User: The target is Barrier-to-autointegration factor 1: MSSTSKKHQSFCSEPMKGKPVTALPGIGPGCASQLQSQGYHKATDVFGHYLTVNENRNEFQDWLKDQSGANAKQQGDCYKAMRDWSDNNL
The starting antibody Fv, numbered sequentially along its heavy chain (HC) and light chain (LC), is: VH: QITLKESGPTLVKPTQTLTLTCTVSGFSLAKNKINWIRQPPGKALEWLGVIVLEDLKLYNAAFMSRLTITKDNSKNQVVLTMNNMDPVDTATYYCARSTRLSDHFIIAYWGQGTLVTVSS VL: DIQMTQSPSSLSASVGDRVTITCKASQDISNLLAWYQQKPGKAPKLLIYDASTRFTGVPDRFSGSGYGTDFTFTISSLQPEDIATYFCQQTKRGNPTFGQGTKLEIK

Structure prediction before any mutation:
């Protein structure tokens, strides 16, 4: 799943409530399946962890790698989505 | 001028529910993160939780079974509810706004605090 | 939880003195540490974040340093208005934890 500017722009310009983890930039079907098996079903669950690590880049990306198997690009794309969504909506 | 002000009862009996209100001005509550922190007499500050959106909150695990934080953007108010109060919960309670500095949020603006005493 | 241990617990110094307070984290927090001033009966004020960056409006006499687990807060020339309790806070986790504080008094 591409984390292109389209997916990123769409996610960051819309309310997060109700969106599945597959809507997250950088999260394809494989990573989504692993997140779901760990109890992270919605985008807000992932953002909740972003809050748990106080929005720290390295902490969030390490967690995402551990929980989803995301590679470095996927980790960065998802972190940037968390940050940019927060900047747009908070 | 950014301000936060805590209000609510100063005396609560054991087992009762505490409700505190944080009234804010000088910024948009809808676009900001509000924390509750307390300080027992003579002890370190304890973070209780933060609310970002009604469905985006984080609570300190030690308190999460008794805590609810809600916000009403139209009233510029954040409300802390803590159930089953005990004398060890006697503390000064603060609300505080996080501000983005660098790549993360830092608690930068604090209310004056309100002392809540839990006693029979 | 990341425990923050502060020393000394209290300190007495004269106007013009250099004052140093230390804070130790129970695990590596990189530079993710803040320092606060709390004057008697008043709200805490942020002085330093990211270990060494002064917050807006904070006088130059206040500084901080450190990385990892060991952090230092310094007042280069103590002023009468600096009577306060000073405490650190780790900012690595969304469940912040605080040092016990250092009560600073002037002789």

Reply: All structures and binding effects here are computed, and only experiments could confirm them.

User: What does LC K92F do?

Reply: Predicted binding is improved, and this mutant becomes the incumbent. In CDR-L3, the lysine forms a salt bridge with target E59 and a backbone hydrogen bond with target N56, whereas phenylalanine only grazes target V53, N54 and E59. Elsewhere, HC R100 gains a hydrogen bond to target S86, while the losses include the salt bridge from HC K33 to target E55. These contacts do not readily explain the gain.

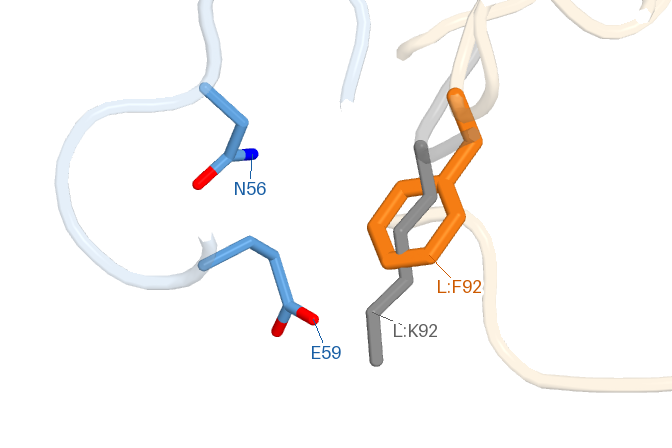
LC K92F beside target N56 and E59, with the old side chain gray, the new one orange and target residues blue. These views use one predicted model apiece and draw its polar contacts as dashes; the description keeps to bonds found in a majority of the models.

User: How about HC L58F?

Reply: This swap is predicted to be very damaging. The CDR-H2 leucine rests against target L51, and phenylalanine reaches target G48 as well. However, CDR-H3 contacts rearrange, with HC F105 losing its hold on target N54 and E55. A bulky ring against this target helix may disturb how the other loops sit.

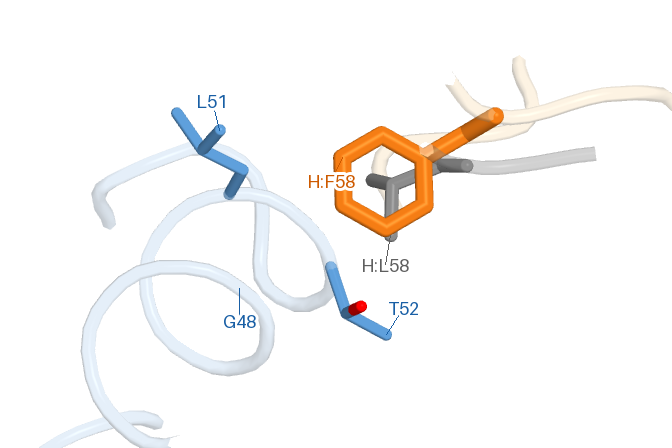
HC L58F with target G48, L51 and T52.

User: What happens with HC H104T/LC F92K?

Reply: Predicted binding is reduced, so the incumbent stays. In CDR-H3, threonine trades histidine's hydrogen bond to the target N54 backbone for one to target N56. The restored LC lysine recovers its salt bridge with target E59, but HC D55 and L58 lose touch with target K17 and L51, respectively. Neither swap can be blamed alone.

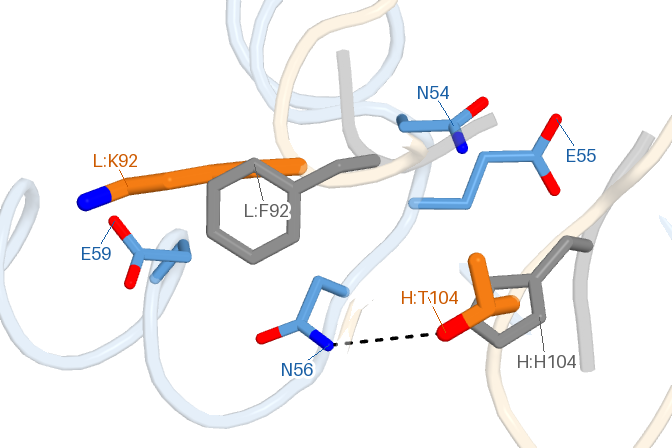
LC F92K and HC H104T near target N54, E55, N56 and E59.

User: And HC F105Y/LC R93L?

Reply: The pair is predicted to be damaging. Tyrosine keeps phenylalanine's contacts with target N54 and E55 and adds a hydrogen bond to target S86, while HC R100 loses its own bond to that serine. The LC leucine cannot replace arginine's salt bridge with target E59 and only brushes target T52, V53 and N54. Losing that charge pair may contribute, though its effect is not isolated.

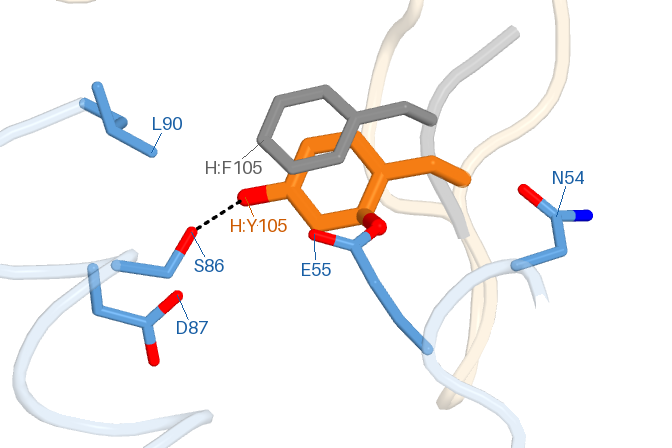
HC F105Y among target N54, E55, S86, D87 and L90.

User: What about HC K33E?

Reply: Predicted binding is greatly improved, and the swap joins LC K92F in the incumbent. This CDR-H1 position has little direct contact: lysine skims target L51, and glutamate skims target L51 and L90. HC F105 also comes to rest against target L51. Reversing the charge might help position CDR-H3, but the contacts say little about why the gain is so large.

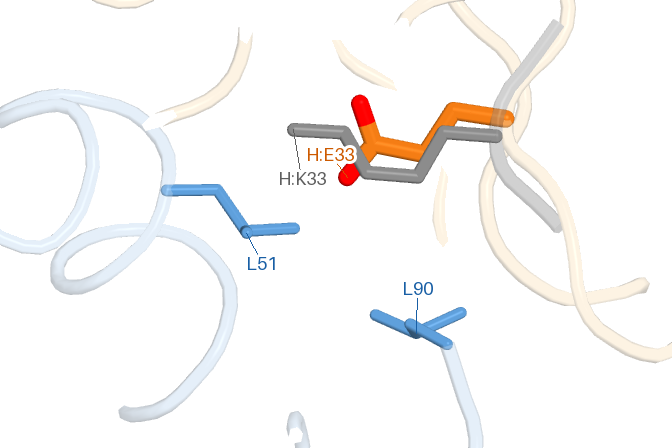
HC K33E near target L51 and L90.

User: How does HC S102G/F105R fare?

Reply: It reduces predicted binding. The serine has no consistent target contact, and glycine only just reaches target R83. Arginine keeps the backbone hydrogen bond to target N54 and the contact with target E55, but gives up phenylalanine's packing against target L51 and L90. A charged side chain plausibly suits those leucines less well, although glycine could also loosen the loop.

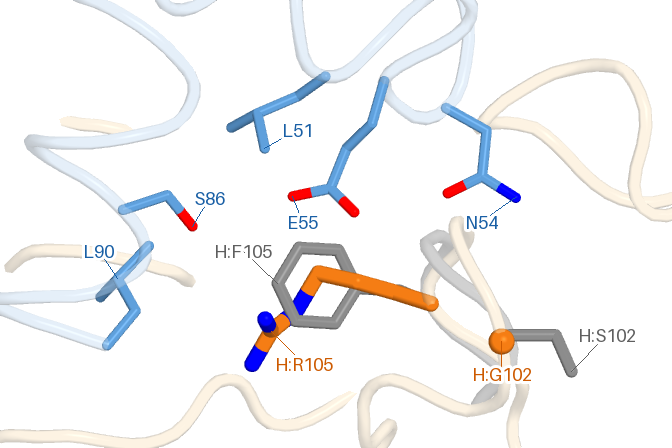
HC F105R and S102G with target L51, N54, E55, S86 and L90.

User: What comes of HC D55E/LC R93Y?

Reply: Predicted binding is sharply reduced. In CDR-H2, glutamate lies against target K17 as aspartate does. The LC tyrosine exchanges arginine's salt bridge with target E59 for contact with target V53. Meanwhile, HC H104 stops packing against target N54, and HC F105 against target L90. The disturbance thus reaches CDR-H3, but this mutant cannot show which swap causes it.

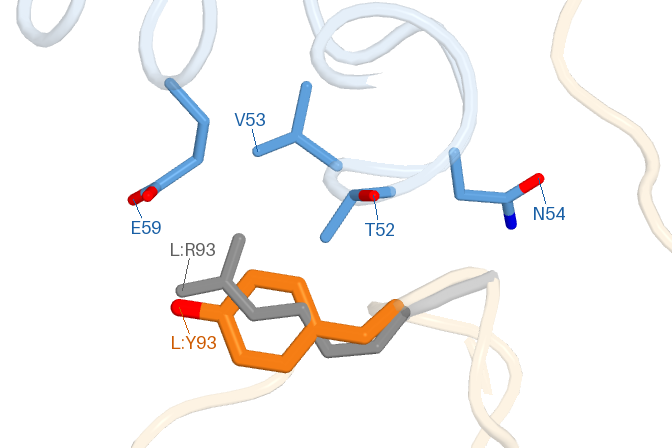
LC R93Y beside target T52, V53, N54 and E59.

User: Suppose the mutant is HC L58F/F105R?

Reply: That combination is predicted to be damaging. HC F58 adds target G48 to the existing contact with target L51. HC R105 forms a salt bridge with target E55 but lacks the old ring's contacts with target L51 and L90. The new charge pair apparently does not offset what the swaps cost together.

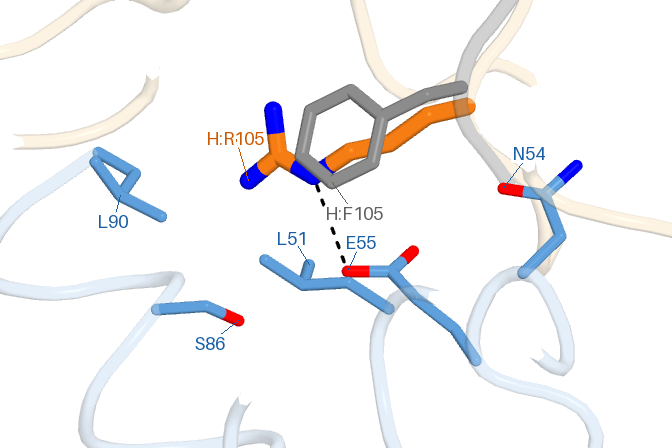
HC F105R amid target L51, N54, E55, S86 and L90.

User: What is the effect of LC F92P?

Reply: A large reduction in binding is predicted. Phenylalanine leans on target E59 in the incumbent, whereas proline makes only glancing contact with target N54. HC L58 moves from target L51 to G48, and HC R100 loses a hydrogen bond to target S86 and its salt bridge with target D87. Proline restricts the backbone, so it may reshape CDR-L3 and alter how the whole antibody sits.

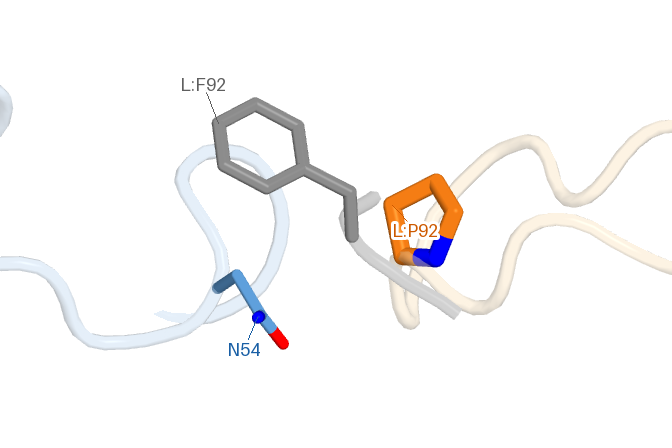
LC F92P near target N54, with the old binder laid onto the new pose.

User: And HC L58F alone, on the present incumbent?

Reply: Predicted binding is again greatly reduced. Leucine sits against target L51, but the mutant cannot be placed reliably, so its contacts are unknown. The repeated result suggests that leucine fits here better than a ring. The loss is smaller when HC F105R accompanies it, so these effects do not seem simply additive.

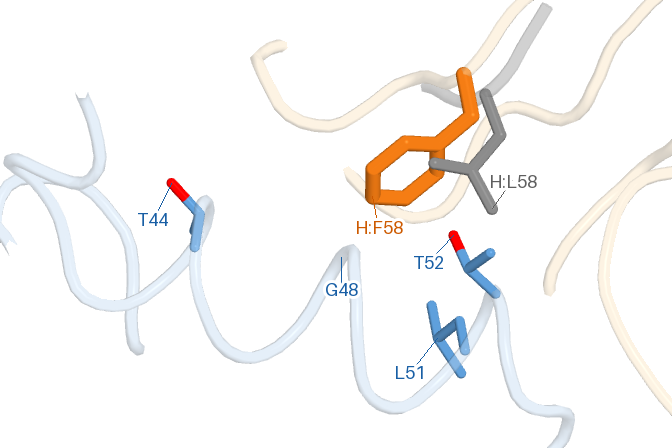
HC L58F laid onto the earlier design's pose, with target T44, G48, L51 and T52.

User: How does HC R100P/F105L turn out?

Reply: It is predicted to be severely damaging. In the incumbent, HC R100 pairs with target E55 and D87 and hydrogen-bonds to target S86, while HC F105 contacts target L51, N54, E55 and L90. No dependable binding arrangement emerges for the mutant. Proline removes the charge and constrains CDR-H3, and leucine offers less surface than the ring; either could contribute.

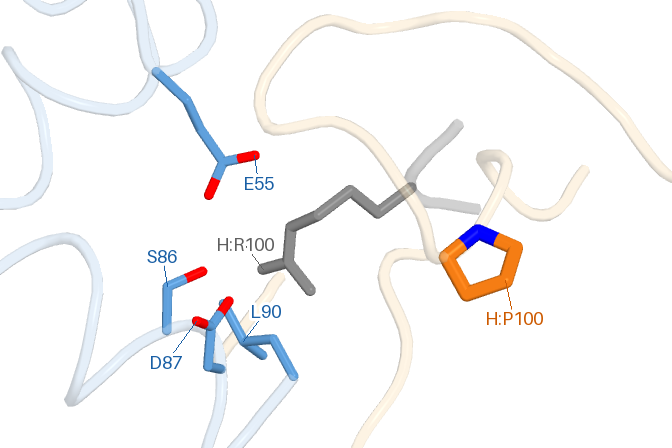
HC R100P superposed on the earlier design's pose, with target E55, S86, D87 and L90.

User: What does HC L29R change?

Reply: It strongly reduces predicted binding. Neither side chain at this CDR-H1 position makes lasting contact with the target, though target L90 gains contact with HC K31 and loses it with HC F105. A hydrophobic residue here often anchors the loop in the antibody's core, so arginine may disrupt that support.

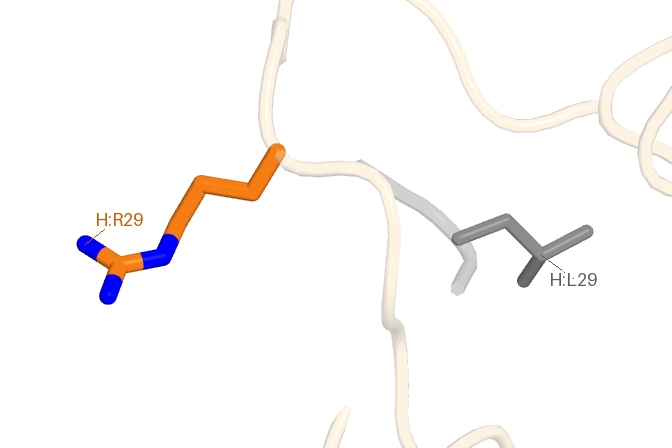
HC L29R, with the old binder laid onto the new pose and no target residue close enough to draw.

User: What about HC V52I/H104Q?

Reply: This mutant is predicted to be highly damaging. Isoleucine touches target L51 and L90 just as valine does, and glutamine lies against target N54 just as histidine does. With the partners unchanged, the contacts leave the loss unexplained.

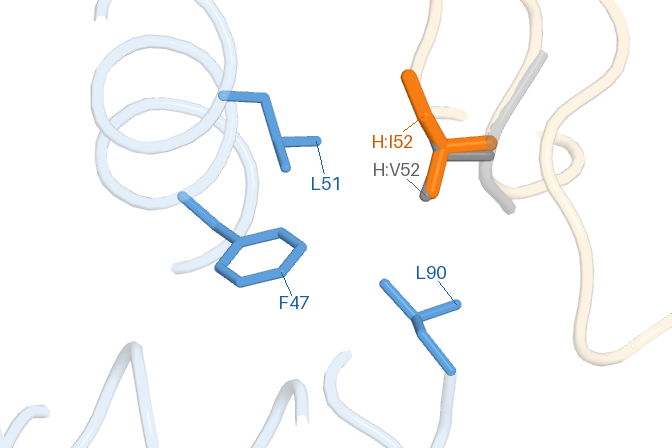
HC V52I beside target F47, L51 and L90.

User: And HC F105N/LC F92I?

Reply: Predicted binding is much reduced, and the antibody shifts on the target. Asparagine retains the backbone hydrogen bond to target N54 and bonds to target E55, but loses the packing against target L51 and L90. The LC isoleucine only skims target V53, N54 and E59, where phenylalanine rests on target E59. Removing both rings may leave too little surface to hold the original orientation.

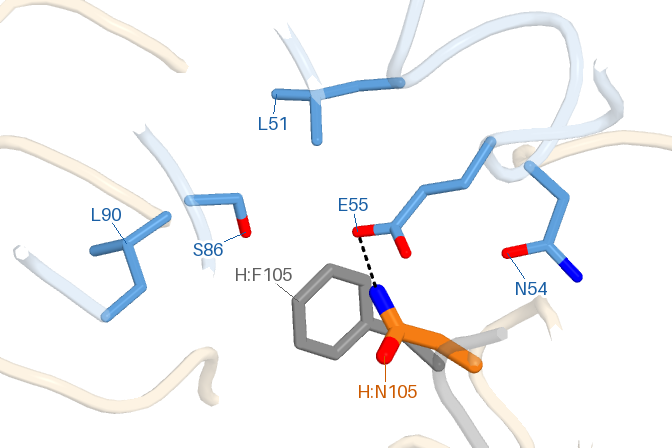
HC F105N with target L51, N54, E55, S86 and L90.

User: What happens with HC D55E/LC G94A?

Reply: The pair is predicted to be advantageous, and both swaps enter the incumbent. The longer glutamate keeps target K17 and reaches target T44. Alanine preserves glycine's backbone-to-backbone hydrogen bond with target T52 and, with its added methyl group, packs against that residue too. Elsewhere, HC H104 gains target L51 as HC V52 loses it, HC L53 moves from target W85 to L90, and HC R100 loses its salt bridge with target D87. Slightly larger side chains may fit the helix more closely, though neither earns the credit alone.

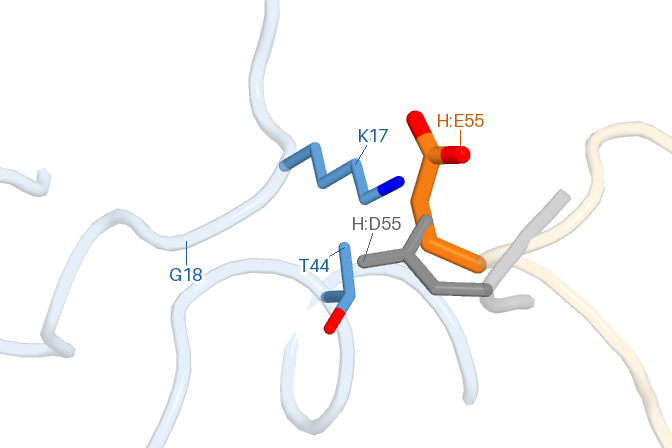
HC D55E near target K17, G18 and T44.

User: How about HC F105L/LC T91V?

Reply: Predicted binding is reduced, and the incumbent stands. HC F105 now packs against target N54; leucine instead makes a backbone hydrogen bond there and touches target E55. The LC valine keeps threonine's backbone bond to target N54. Recent gains disappear, including HC E55 against target T44 and HC H104 against target L51, which may outweigh the contacts recovered elsewhere.

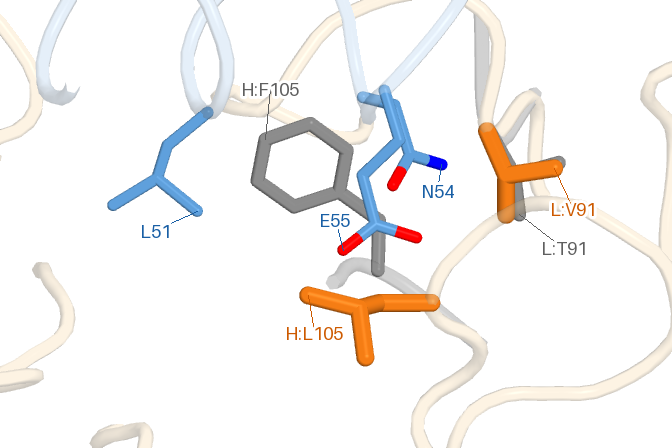
HC F105L and LC T91V with target L51, N54 and E55, the old binder laid onto the new pose.

User: Which design is best overall, and what does this target want?

Reply: The best carries HC K33E/D55E and LC K92F/G94A, with a confidently modelled interface and predicted binding greatly improved over the start. Its sequence is: VH: QITLKESGPTLVKPTQTLTLTCTVSGFSLAKNEINWIRQPPGKALEWLGVIVLEELKLYNAAFMSRLTITKDNSKNQVVLTMNNMDPVDTATYYCARSTRLSDHFIIAYWGQGTLVTVSS VL: DIQMTQSPSSLSASVGDRVTITCKASQDISNLLAWYQQKPGKAPKLLIYDASTRFTGVPDRFSGSGYGTDFTFTISSLQPEDIATYFCQQTFRANPTFGQGTKLEIK

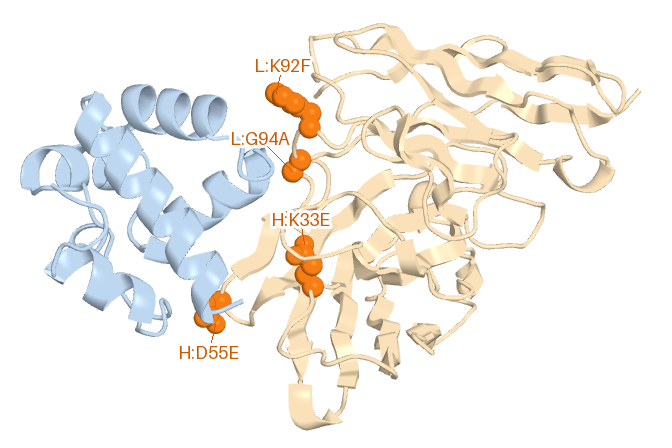
The final complex, with the target pale blue, the binder pale orange and side chains that differ from the start as orange spheres.

The predictions favor aliphatic side chains over the target's hydrophobic surface: HC L56 against target T44 and F47, HC L58 against target G48 and L51, and HC V52, L53 and L101 around target L90. Beside them, HC E55 spans target K17 and T44.

At the adjoining target loop, HC H104 and LC T91 make backbone hydrogen bonds to target N54, HC F105 packs against it, and HC H104 also bonds to target E55. In CDR-L3, the favored set is aromatic LC F92 against target E59, LC R93 along target T52 and V53, and small LC A94 on target T52. Glutamate is strongly preferred to lysine at HC 33 despite little direct contact.

The predictions argue most directly against phenylalanine at HC 58, proline at LC 92 and arginine at HC 29. They also favor keeping HC V52, R100, H104 and F105 and LC T91 and R93, although that evidence comes only from paired swaps. An added salt bridge is not in itself a sign of better predicted binding to this target.